Scientist: The target is a DinB family protein from Nocardia: MTDLDVSGGSSAAGWRELGDAELVDVADKLRSLVWSWRMDNLMRLLVVFGWQDPIFKSPDWVRFDSGLGPGTCDVMGRDGEAERIEVAVTTLAADDAAGRAGVHDAFARMTTALTATLGEPSARIADVIPEIRWSGEETTLLLTDLLLMVRLRLVTNTWLAEYDEANGVQGQSTI

The starting design is a 73-residue minibinder: MTEEEIKELIEELKELKEYFKEKGLPIFAAIVQYALSKLEEFHSKGNEKGLEFFSADLNQFQVIIESYLEKNK

Structure prediction before any mutation:
């Protein structure tokens, strides 16, 4: 039992979420990360974040344990170039109303904590999968509500622009 | 992806959605339905870039589904 698990009442399940200090620390490390963005040079990430050795590895997808259990971090790329670093900031919620509410509440609290540190988001995606974005010069930090977990993601701006164009999402314009 | 691969993936997602419905896991079913809806839209509109980047959406959901299966094997 920890103070961090009071959000759903007395929790006997395995629900966990990063506290604000840990969340901000991961976000700061992601946004300040300087590395090659090469899939064959991931040791820098292990050193910077203190992550364990990979538990799954392929040319374009490597999976680590980021501290919340196996499979809680993914680095994804294409043709040897990394494009996305995705870190779970909660564990998997139960598939029920209380689990969904817990994820929704965690997403909101994390949005507030990150906004206080990073400033106002550059975009808010109101979709089935809600997402908040903080644009940087070469990368964008994303907080994504995946319905049963929350992930913090760092993506290259090149990848994001292509993804948004393919999916019909264009900046902040309303029409 | 080829036309055949897209149609096979659509059928696989439909089967997975029904699996989660039968298991009483409505939010997992909704996640699969969201992915299915995106794939069907990209396919029907000939959105080749959408199909190319669909793997990013699939990876996110695959992580969630695999977490469930690992906990409940």
């Amino acid at each position: 039992m920890t103070d961090l698990d009071v959000s759903g009442g007395s929790s006997a399940a395995g629900w966990r979420e990063l506290g604000d200090a840990e969340l901000v620390d991961v976000a700061d490390k992601l946004r300040s990360l300087v590395w090659s963005w090469r899939m064959d040079n991931l040791m820098r990430l292990l050193v910077v974040f203190g992550w364990q050795d990979p538990i799954f590895k392929s040319p374009d997808w490597v999976r680590f344990d980021s501290g919340l259990g196996p499979g809680t971090c993914d680095v994804m790329g294409r043709d040897g170039e990394a494009e996305r670093i995705e870190v779970a900031v909660t564990t998997l919620a139960a598939d029920d109303a209380a689990g969904r509410a817990g994820v929704h509440d965690a997403f909101a609290r994390m949005t507030t904590a990150l906004t206080a540190t990073l400033g106002e988001p550059s975009a808010r995606i109101a979709d089935v999968i809600p997402e908040i974005r903080w644009s940087g010069e070469e990368t964008t930090l994303l907080l994504t509500d995946l319905l049963l977990m929350v992930r913090l993601r760092l993506v290259t701006n090149t990848w994001l622009a292509e993804y948004d164009e393919a999916n019909g999402v264009q900046g902040q314009s309303t029409i | 992806m080829t036309e055949e691969e897209i149609k096979e993936l659509i059928e696989e997602l439909k089967e997975l959605k029904e699996y989660f419905k039968e298991k009483g896991l409505p939010i997992f079913a909704a996640i699969v339905q969201y992915a299915l809806s995106k794939l069907e839209e990209f396919h029907s509109k000939g959105n080749e870039k959408g199909l190319e980047f669909f793997s990013a959406d699939l990876n996110q959901f695959q992580v969630i589904i695999e977490s469930y299966l690992e906990k409940n094997k």

How does it sit?

Colleague: Its second and third helices lie against the target. Near the start of the second, binder Ile27 and Phe28 meet target Asp95 and Leu148, and further along, binder Lys38 reaches the target helix carrying Tyr163. The third runs from that helix across strand residues such as target Trp61 to the loop at target Leu92. All structures and outcomes here come from computation, not measurement.

Scientist: Take Lys38 to Tyr with Phe53 to Met. The lysine hydrogen-bonds to target Tyr163 and Asn167, and the phenylalanine rests on target Trp159, Glu162 and Tyr163. Would the binder hold on more firmly?

Colleague: No, far less firmly, by prediction. The variant has no reliable pose, so its contacts are unknown. Both changes disturb the grip on one target helix, and neither can be blamed alone.

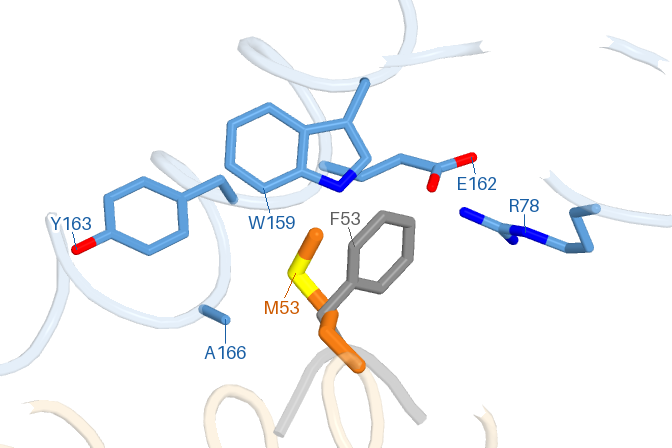
Phe53 to Met near target Trp159, Glu162 and Tyr163, with the old side chain gray, the new one orange and target residues blue. These views use one predicted model apiece and draw its polar contacts as dashes; the text counts only contacts that most of the models share.

Scientist: Try Phe53 to Tyr alone, on that same patch. Is complex formation favoured or disfavoured?

Colleague: Favoured in the model, and this variant becomes the incumbent, the best design so far. The ring keeps its contacts, adds target Ala166, and both touches and hydrogen-bonds to target Arg78. Binder Lys49 also gains salt bridges to target Glu162 and Glu165. The hydroxyl probably adds a polar anchor without sacrificing aromatic packing.

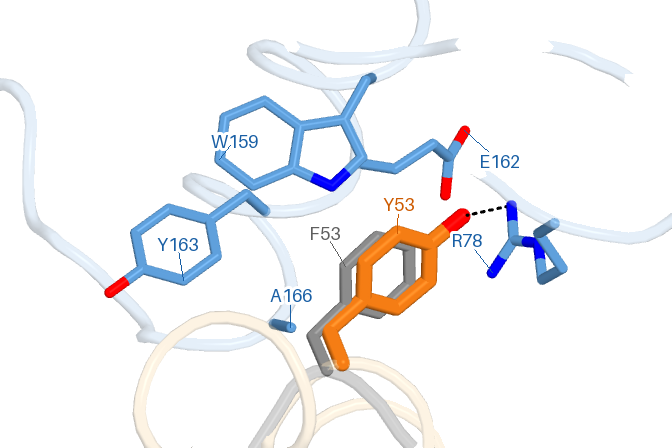
Phe53 to Tyr among target Arg78, Trp159, Glu162, Tyr163 and Ala166.

Scientist: Binder Phe61 lies against target Ile129. What's the verdict on Phe61 to Tyr?

Colleague: Predicted to be detrimental. The tyrosine only grazes target Ile129 and Leu146, and binder Ala56 leaves target Trp159. These greasy neighbours offer a hydroxyl no partner, which may explain the cost.

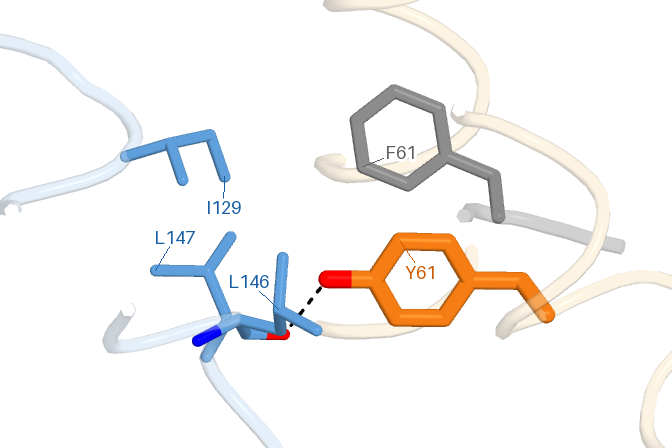
Phe61 to Tyr beside target Ile129, Leu146 and Leu147.

Scientist: Binder Asp57 touches and hydrogen-bonds to target Tyr163. Does Asp57 to Ser improve binding?

Colleague: No, predicted binding gets worse. Serine hardly reaches that tyrosine, binder Lys38 loses its bond to it too, and binder Lys49 loses its salt bridges. New hydrogen bonds elsewhere don't compensate. The aspartate seems to support a wider polar network.

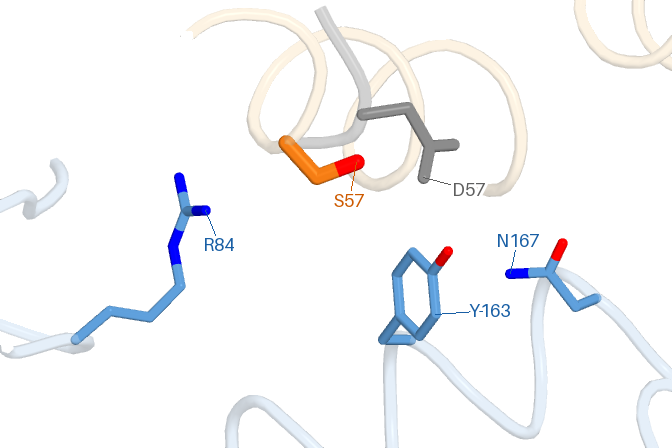
Asp57 to Ser near target Arg84, Tyr163 and Asn167.

Scientist: Binder Tyr53 spans target Arg78, Trp159 and their neighbours. Would Tyr53 to His bind better or worse than the incumbent?

Colleague: Worse, the model says. Histidine hydrogen-bonds to target Glu162 but gives up Arg78 and Trp159, and binder Glu52 loses its salt bridge to that arginine. The smaller ring apparently cannot cover the patch.

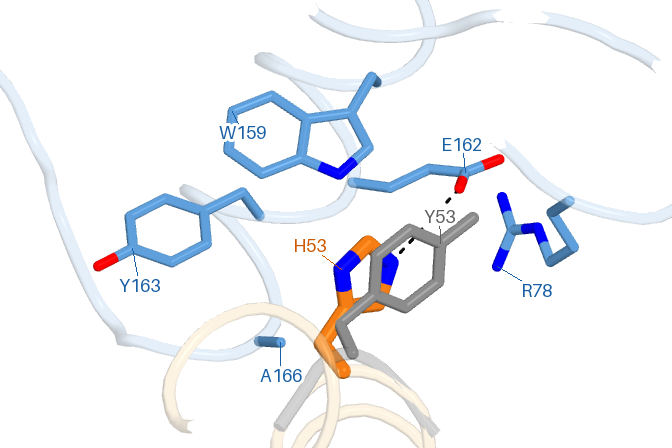
Tyr53 to His with target Arg78, Trp159, Glu162 and Tyr163.

Scientist: Suppose that same tyrosine changes differently, Tyr53 to Lys. What happens to binding?

Colleague: It is expected to weaken. Lysine forms a salt bridge with target Glu162, but brings positive charge close to target Arg78 and abandons Trp159 and Tyr163. Repulsion and lost ring packing likely outweigh the new pairing.

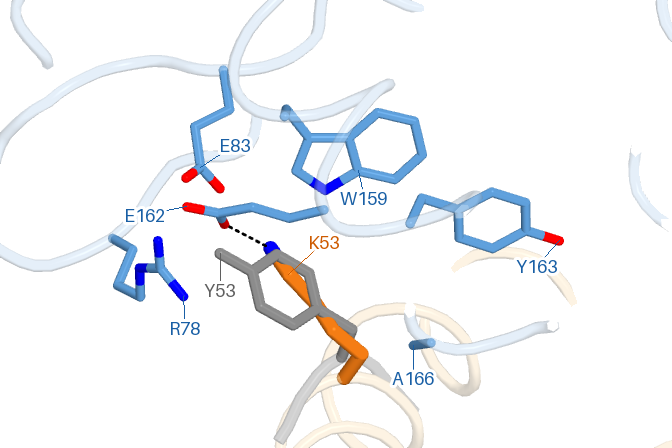
Tyr53 to Lys near target Arg78, Trp159, Glu162 and Ala166.

Scientist: Binder Ile64 nestles against target Leu146 and Met149. With Ile64 to Thr, would the hold be firmer?

Colleague: No, the computed hold is looser. Threonine merely brushes target Leu92, Leu148 and Met149. It is branched like isoleucine but smaller and polar, so it probably fills this hydrophobic spot poorly.

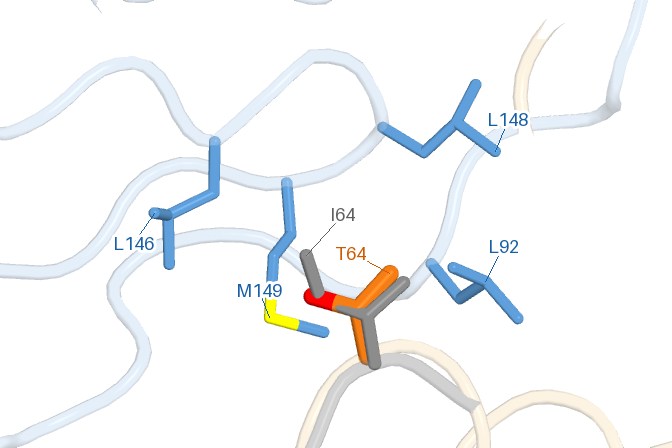
Ile64 to Thr among target Leu92, Leu146, Leu148 and Met149.

Scientist: Consider Ile27 to Lys with Phe28 to Arg. Both original residues make backbone hydrogen bonds to target Asp95 and lean on Leu148. The isoleucine also touches target Asp96 and Arg100, the phenylalanine target Leu92. Favoured or disfavoured?

Colleague: Strongly disfavoured in the prediction, with no trustworthy pose. Nearby aspartates might seem to invite positive charges, but the pair removes hydrophobic cover from the target's leucines and could repel its Arg100. Their separate effects are unknown.

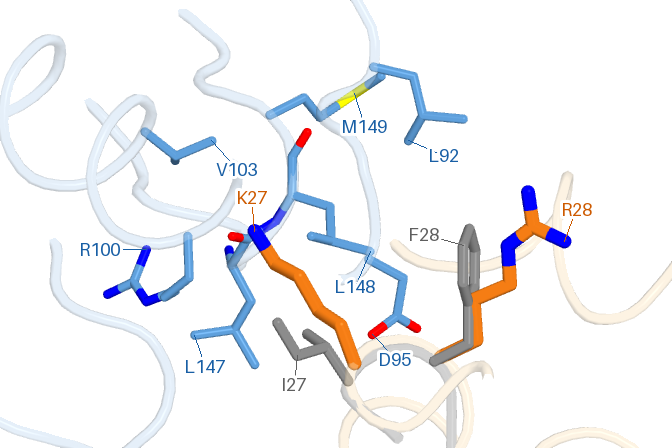
Ile27 to Lys and Phe28 to Arg, laid onto the earlier design's pose, near target Leu92, Asp95, Arg100 and Leu148.

Scientist: What's the verdict on Lys21 to Glu with Phe42 to Ser? The lysine has no lasting target contact, and the phenylalanine just skims target Ala166 and Asn167.

Colleague: Neutral, as modelled, so the incumbent stays. Neither new residue keeps a contact with the target. Presumably these positions had little to lose.

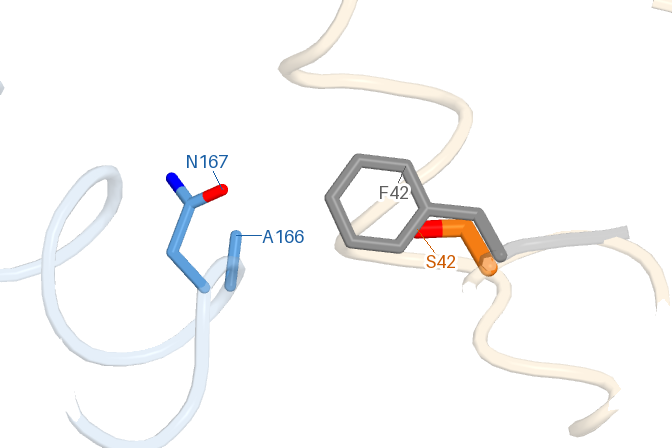
Phe42 to Ser near target Ala166 and Asn167.

Scientist: Binder Tyr34 hydrogen-bonds to target Asp127 and sits on Val128 and Ile129, while binder Gln60 touches target Leu146. Does Tyr34 to Ala with Gln60 to Asn improve binding?

Colleague: No, the prediction is roughly neutral, and neither is kept. Alanine retains only a faint touch on target Val128. Asparagine stays on target Leu146 and adds a hydrogen bond to Arg153, while binder Asn59 gains one to target Arg84. Gains may offset losses, or both positions may be tolerant.

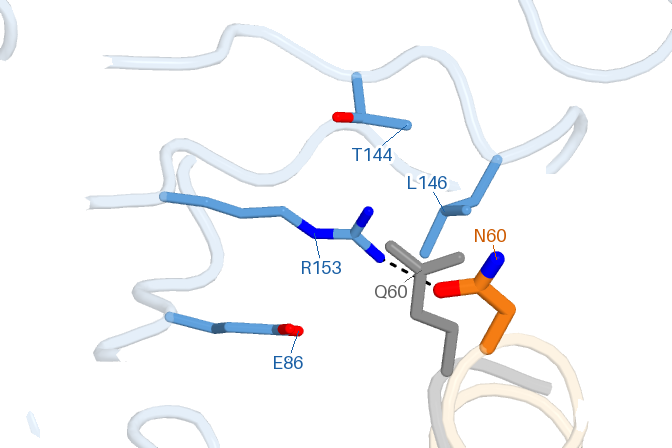
Gln60 to Asn with target Glu86, Thr144, Leu146 and Arg153.

Scientist: Binder Glu70 lightly touches target Pro70. Would Glu70 to Asp bind better or worse?

Colleague: Neither; it is predicted to be about the same, and isn't carried forward. The shorter acid loses that touch, which probably contributed little.

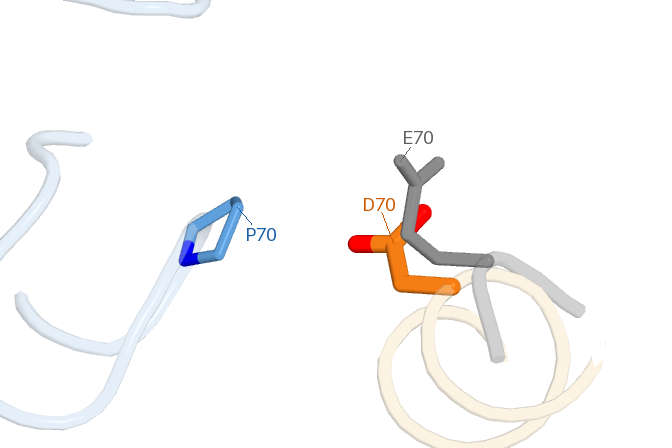
Glu70 to Asp beside target Pro70.

Scientist: Suppose we introduce Lys49 to Arg with Val63 to Asp. The lysine pairs with target Glu162 and Glu165 and touches Ala166. The valine rests on target Trp61 and Arg151.

Colleague: Binding is expected to weaken greatly, and the pose shifts. The aspartate gains a salt bridge to target Arg63 but leaves the valine's partners, while the new arginine scarcely meets target Glu162 and Ala166. Binder Lys38 also lets go of target Tyr163. Either change could be responsible, but a new salt bridge is no guarantee of a better interface.

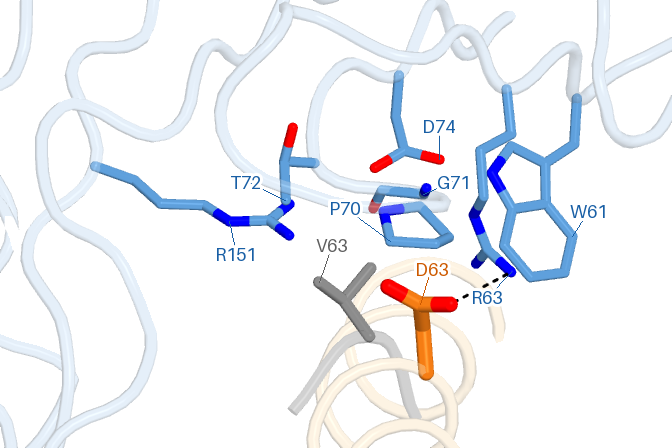
Val63 to Asp near target Trp61, Arg63 and Arg151.

Scientist: Take Tyr53 to Phe with Asp57 to Leu. The tyrosine hydrogen-bonds to target Arg78, the aspartate to target Tyr163. Would the binder hold more firmly?

Colleague: No, less firmly in the model. Phenylalanine keeps most of the ring packing and leucine lies on target Tyr163 and Asn167, but both hydrogen bonds vanish, as does binder Lys38's to target Tyr163. Packing alone seems insufficient, though the changes aren't separated here.

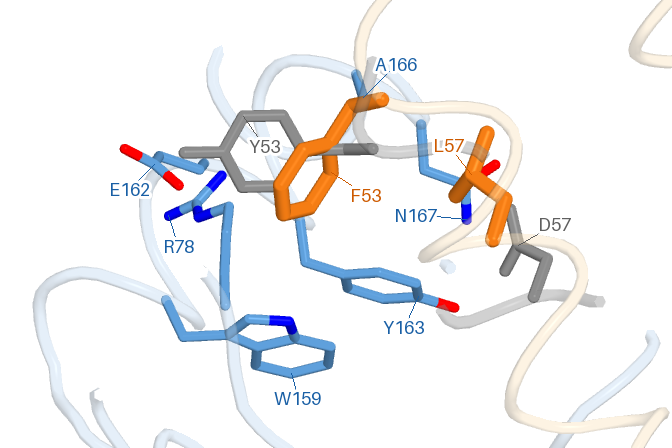
Tyr53 to Phe and Asp57 to Leu with target Arg78, Trp159, Tyr163 and Asn167.

Scientist: And Asp57 to Val alone, at that contact with target Tyr163? Is complex formation favoured?

Colleague: Disfavoured, by prediction. Valine makes only glancing contact, and binder Lys38 and Tyr53 both lose their hold on target Tyr163. Its side chain cannot hydrogen-bond and suits helices poorly, and either could matter.

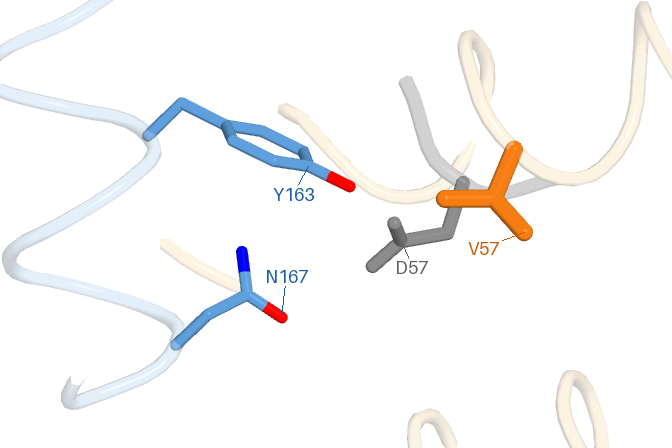
Asp57 to Val beside target Tyr163 and Asn167.

Scientist: What's the verdict on Val63 to Gln, where the valine touches target Trp61 and Arg151?

Colleague: Detrimental, as computed. Glutamine hydrogen-bonds to target Arg151 and touches Arg63, but leaves Trp61, and binder Ser67 comes off target Leu92. A compact nonpolar side chain may seat this helix better.

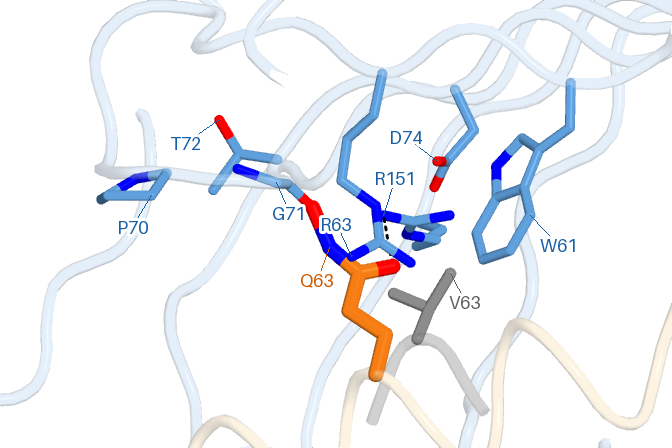
Val63 to Gln among target Trp61, Arg63 and Arg151.

Scientist: Binder Tyr34 contacts target Asp127, Val128 and Ile129, and binder Asn59 lies on target Trp61 and Met76. Does Tyr34 to His with Asn59 to His improve binding?

Colleague: Yes, predicted binding improves, and the variant becomes the incumbent with both changes. Binder His34 stays on target Val128 and Ile129 but drops the bond to Asp127. Binder His59 keeps its packing and adds a hydrogen bond to target Arg84. A ring that both packs and bonds plausibly suits that mixed surface, but neither change earns the credit alone.

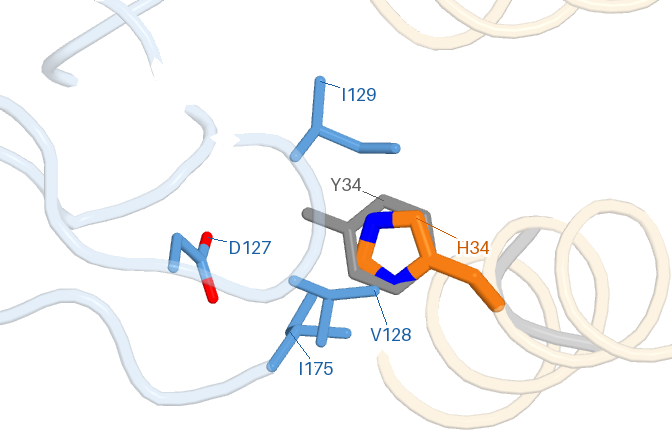
Tyr34 to His near target Asp127, Val128 and Ile129.

Scientist: Binder Lys38 still bonds to target Tyr163 and Asn167. Would Lys38 to Arg bind better or worse than this incumbent?

Colleague: Far worse, in the prediction. Arginine keeps the bond to target Asn167 but not Tyr163, and binder Lys49 parts from target Glu165. The charge is unchanged, so the bulkier, flat tip probably fits this network badly.

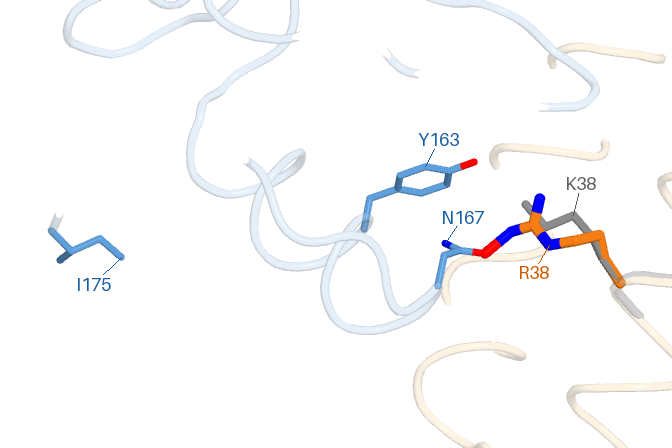
Lys38 to Arg with target Tyr163, Asn167 and Ile175.

Scientist: Suppose Asp57 to Glu is introduced, where the aspartate bonds to target Tyr163. What happens?

Colleague: Binding is expected to weaken sharply. Glutamate still touches and bonds to that tyrosine, although binder Ala56 slips off it and binder Lys49 loses target Glu165. The contacts don't explain so large a drop; the extra length may strain the local fit.

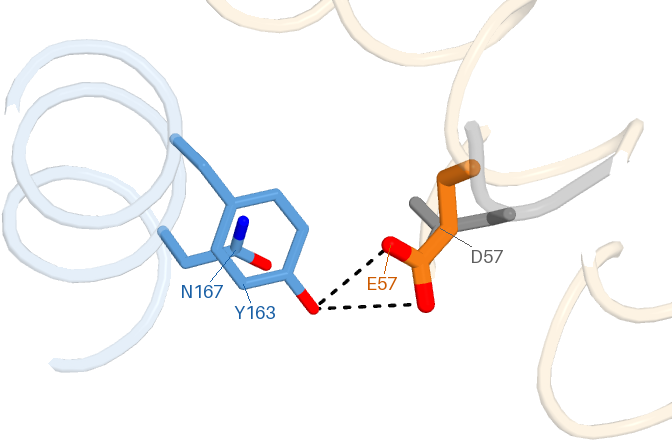
Asp57 to Glu beside target Tyr163 and Asn167.

Scientist: Which design comes out best overall?

Colleague: The one carrying Phe53 to Tyr, Tyr34 to His and Asn59 to His. It is predicted to bind better than the start, with a confidently modelled interface.

Its sequence is: MTEEEIKELIEELKELKEYFKEKGLPIFAAIVQHALSKLEEFHSKGNEKGLEYFSADLHQFQVIIESYLEKNK

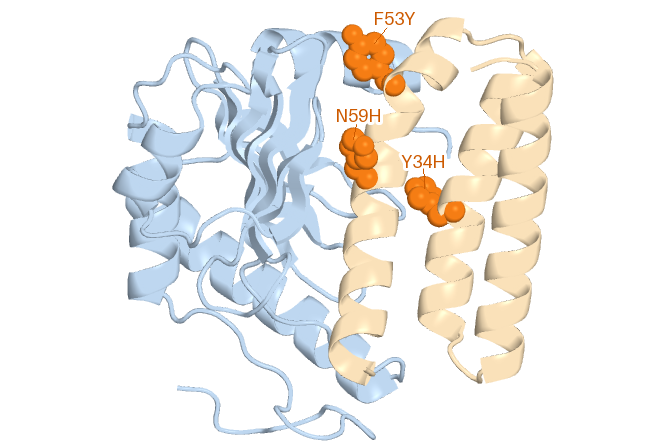
The whole final complex, with the target pale blue, the binder pale orange and side chains that differ from the start as orange spheres.

Scientist: So what does this target want from a binder?

Colleague: The predictions favour a precise fit around the target helix bearing Tyr163. On the binder, that means tyrosine at 53, packing on target Trp159 and bonding to Arg78, with lysine at 38 and aspartate at 57 both bonding to target Tyr163. Binder Lys49 complements the glutamates alongside.

Elsewhere they favour nonpolar side chains: binder Ile27 and Phe28 over target Leu148, Ile64 against target Leu146, and Phe61 and Val63 left as they are. Histidines at binder positions 34 and 59 are favoured as a pair, while 21, 42 and 70 look tolerant.

They argue against putting charges or polar groups on the hydrophobic patches, giving up the ring at binder position 53, and assuming that a swap is safe at 38 or 57 because it keeps the charge.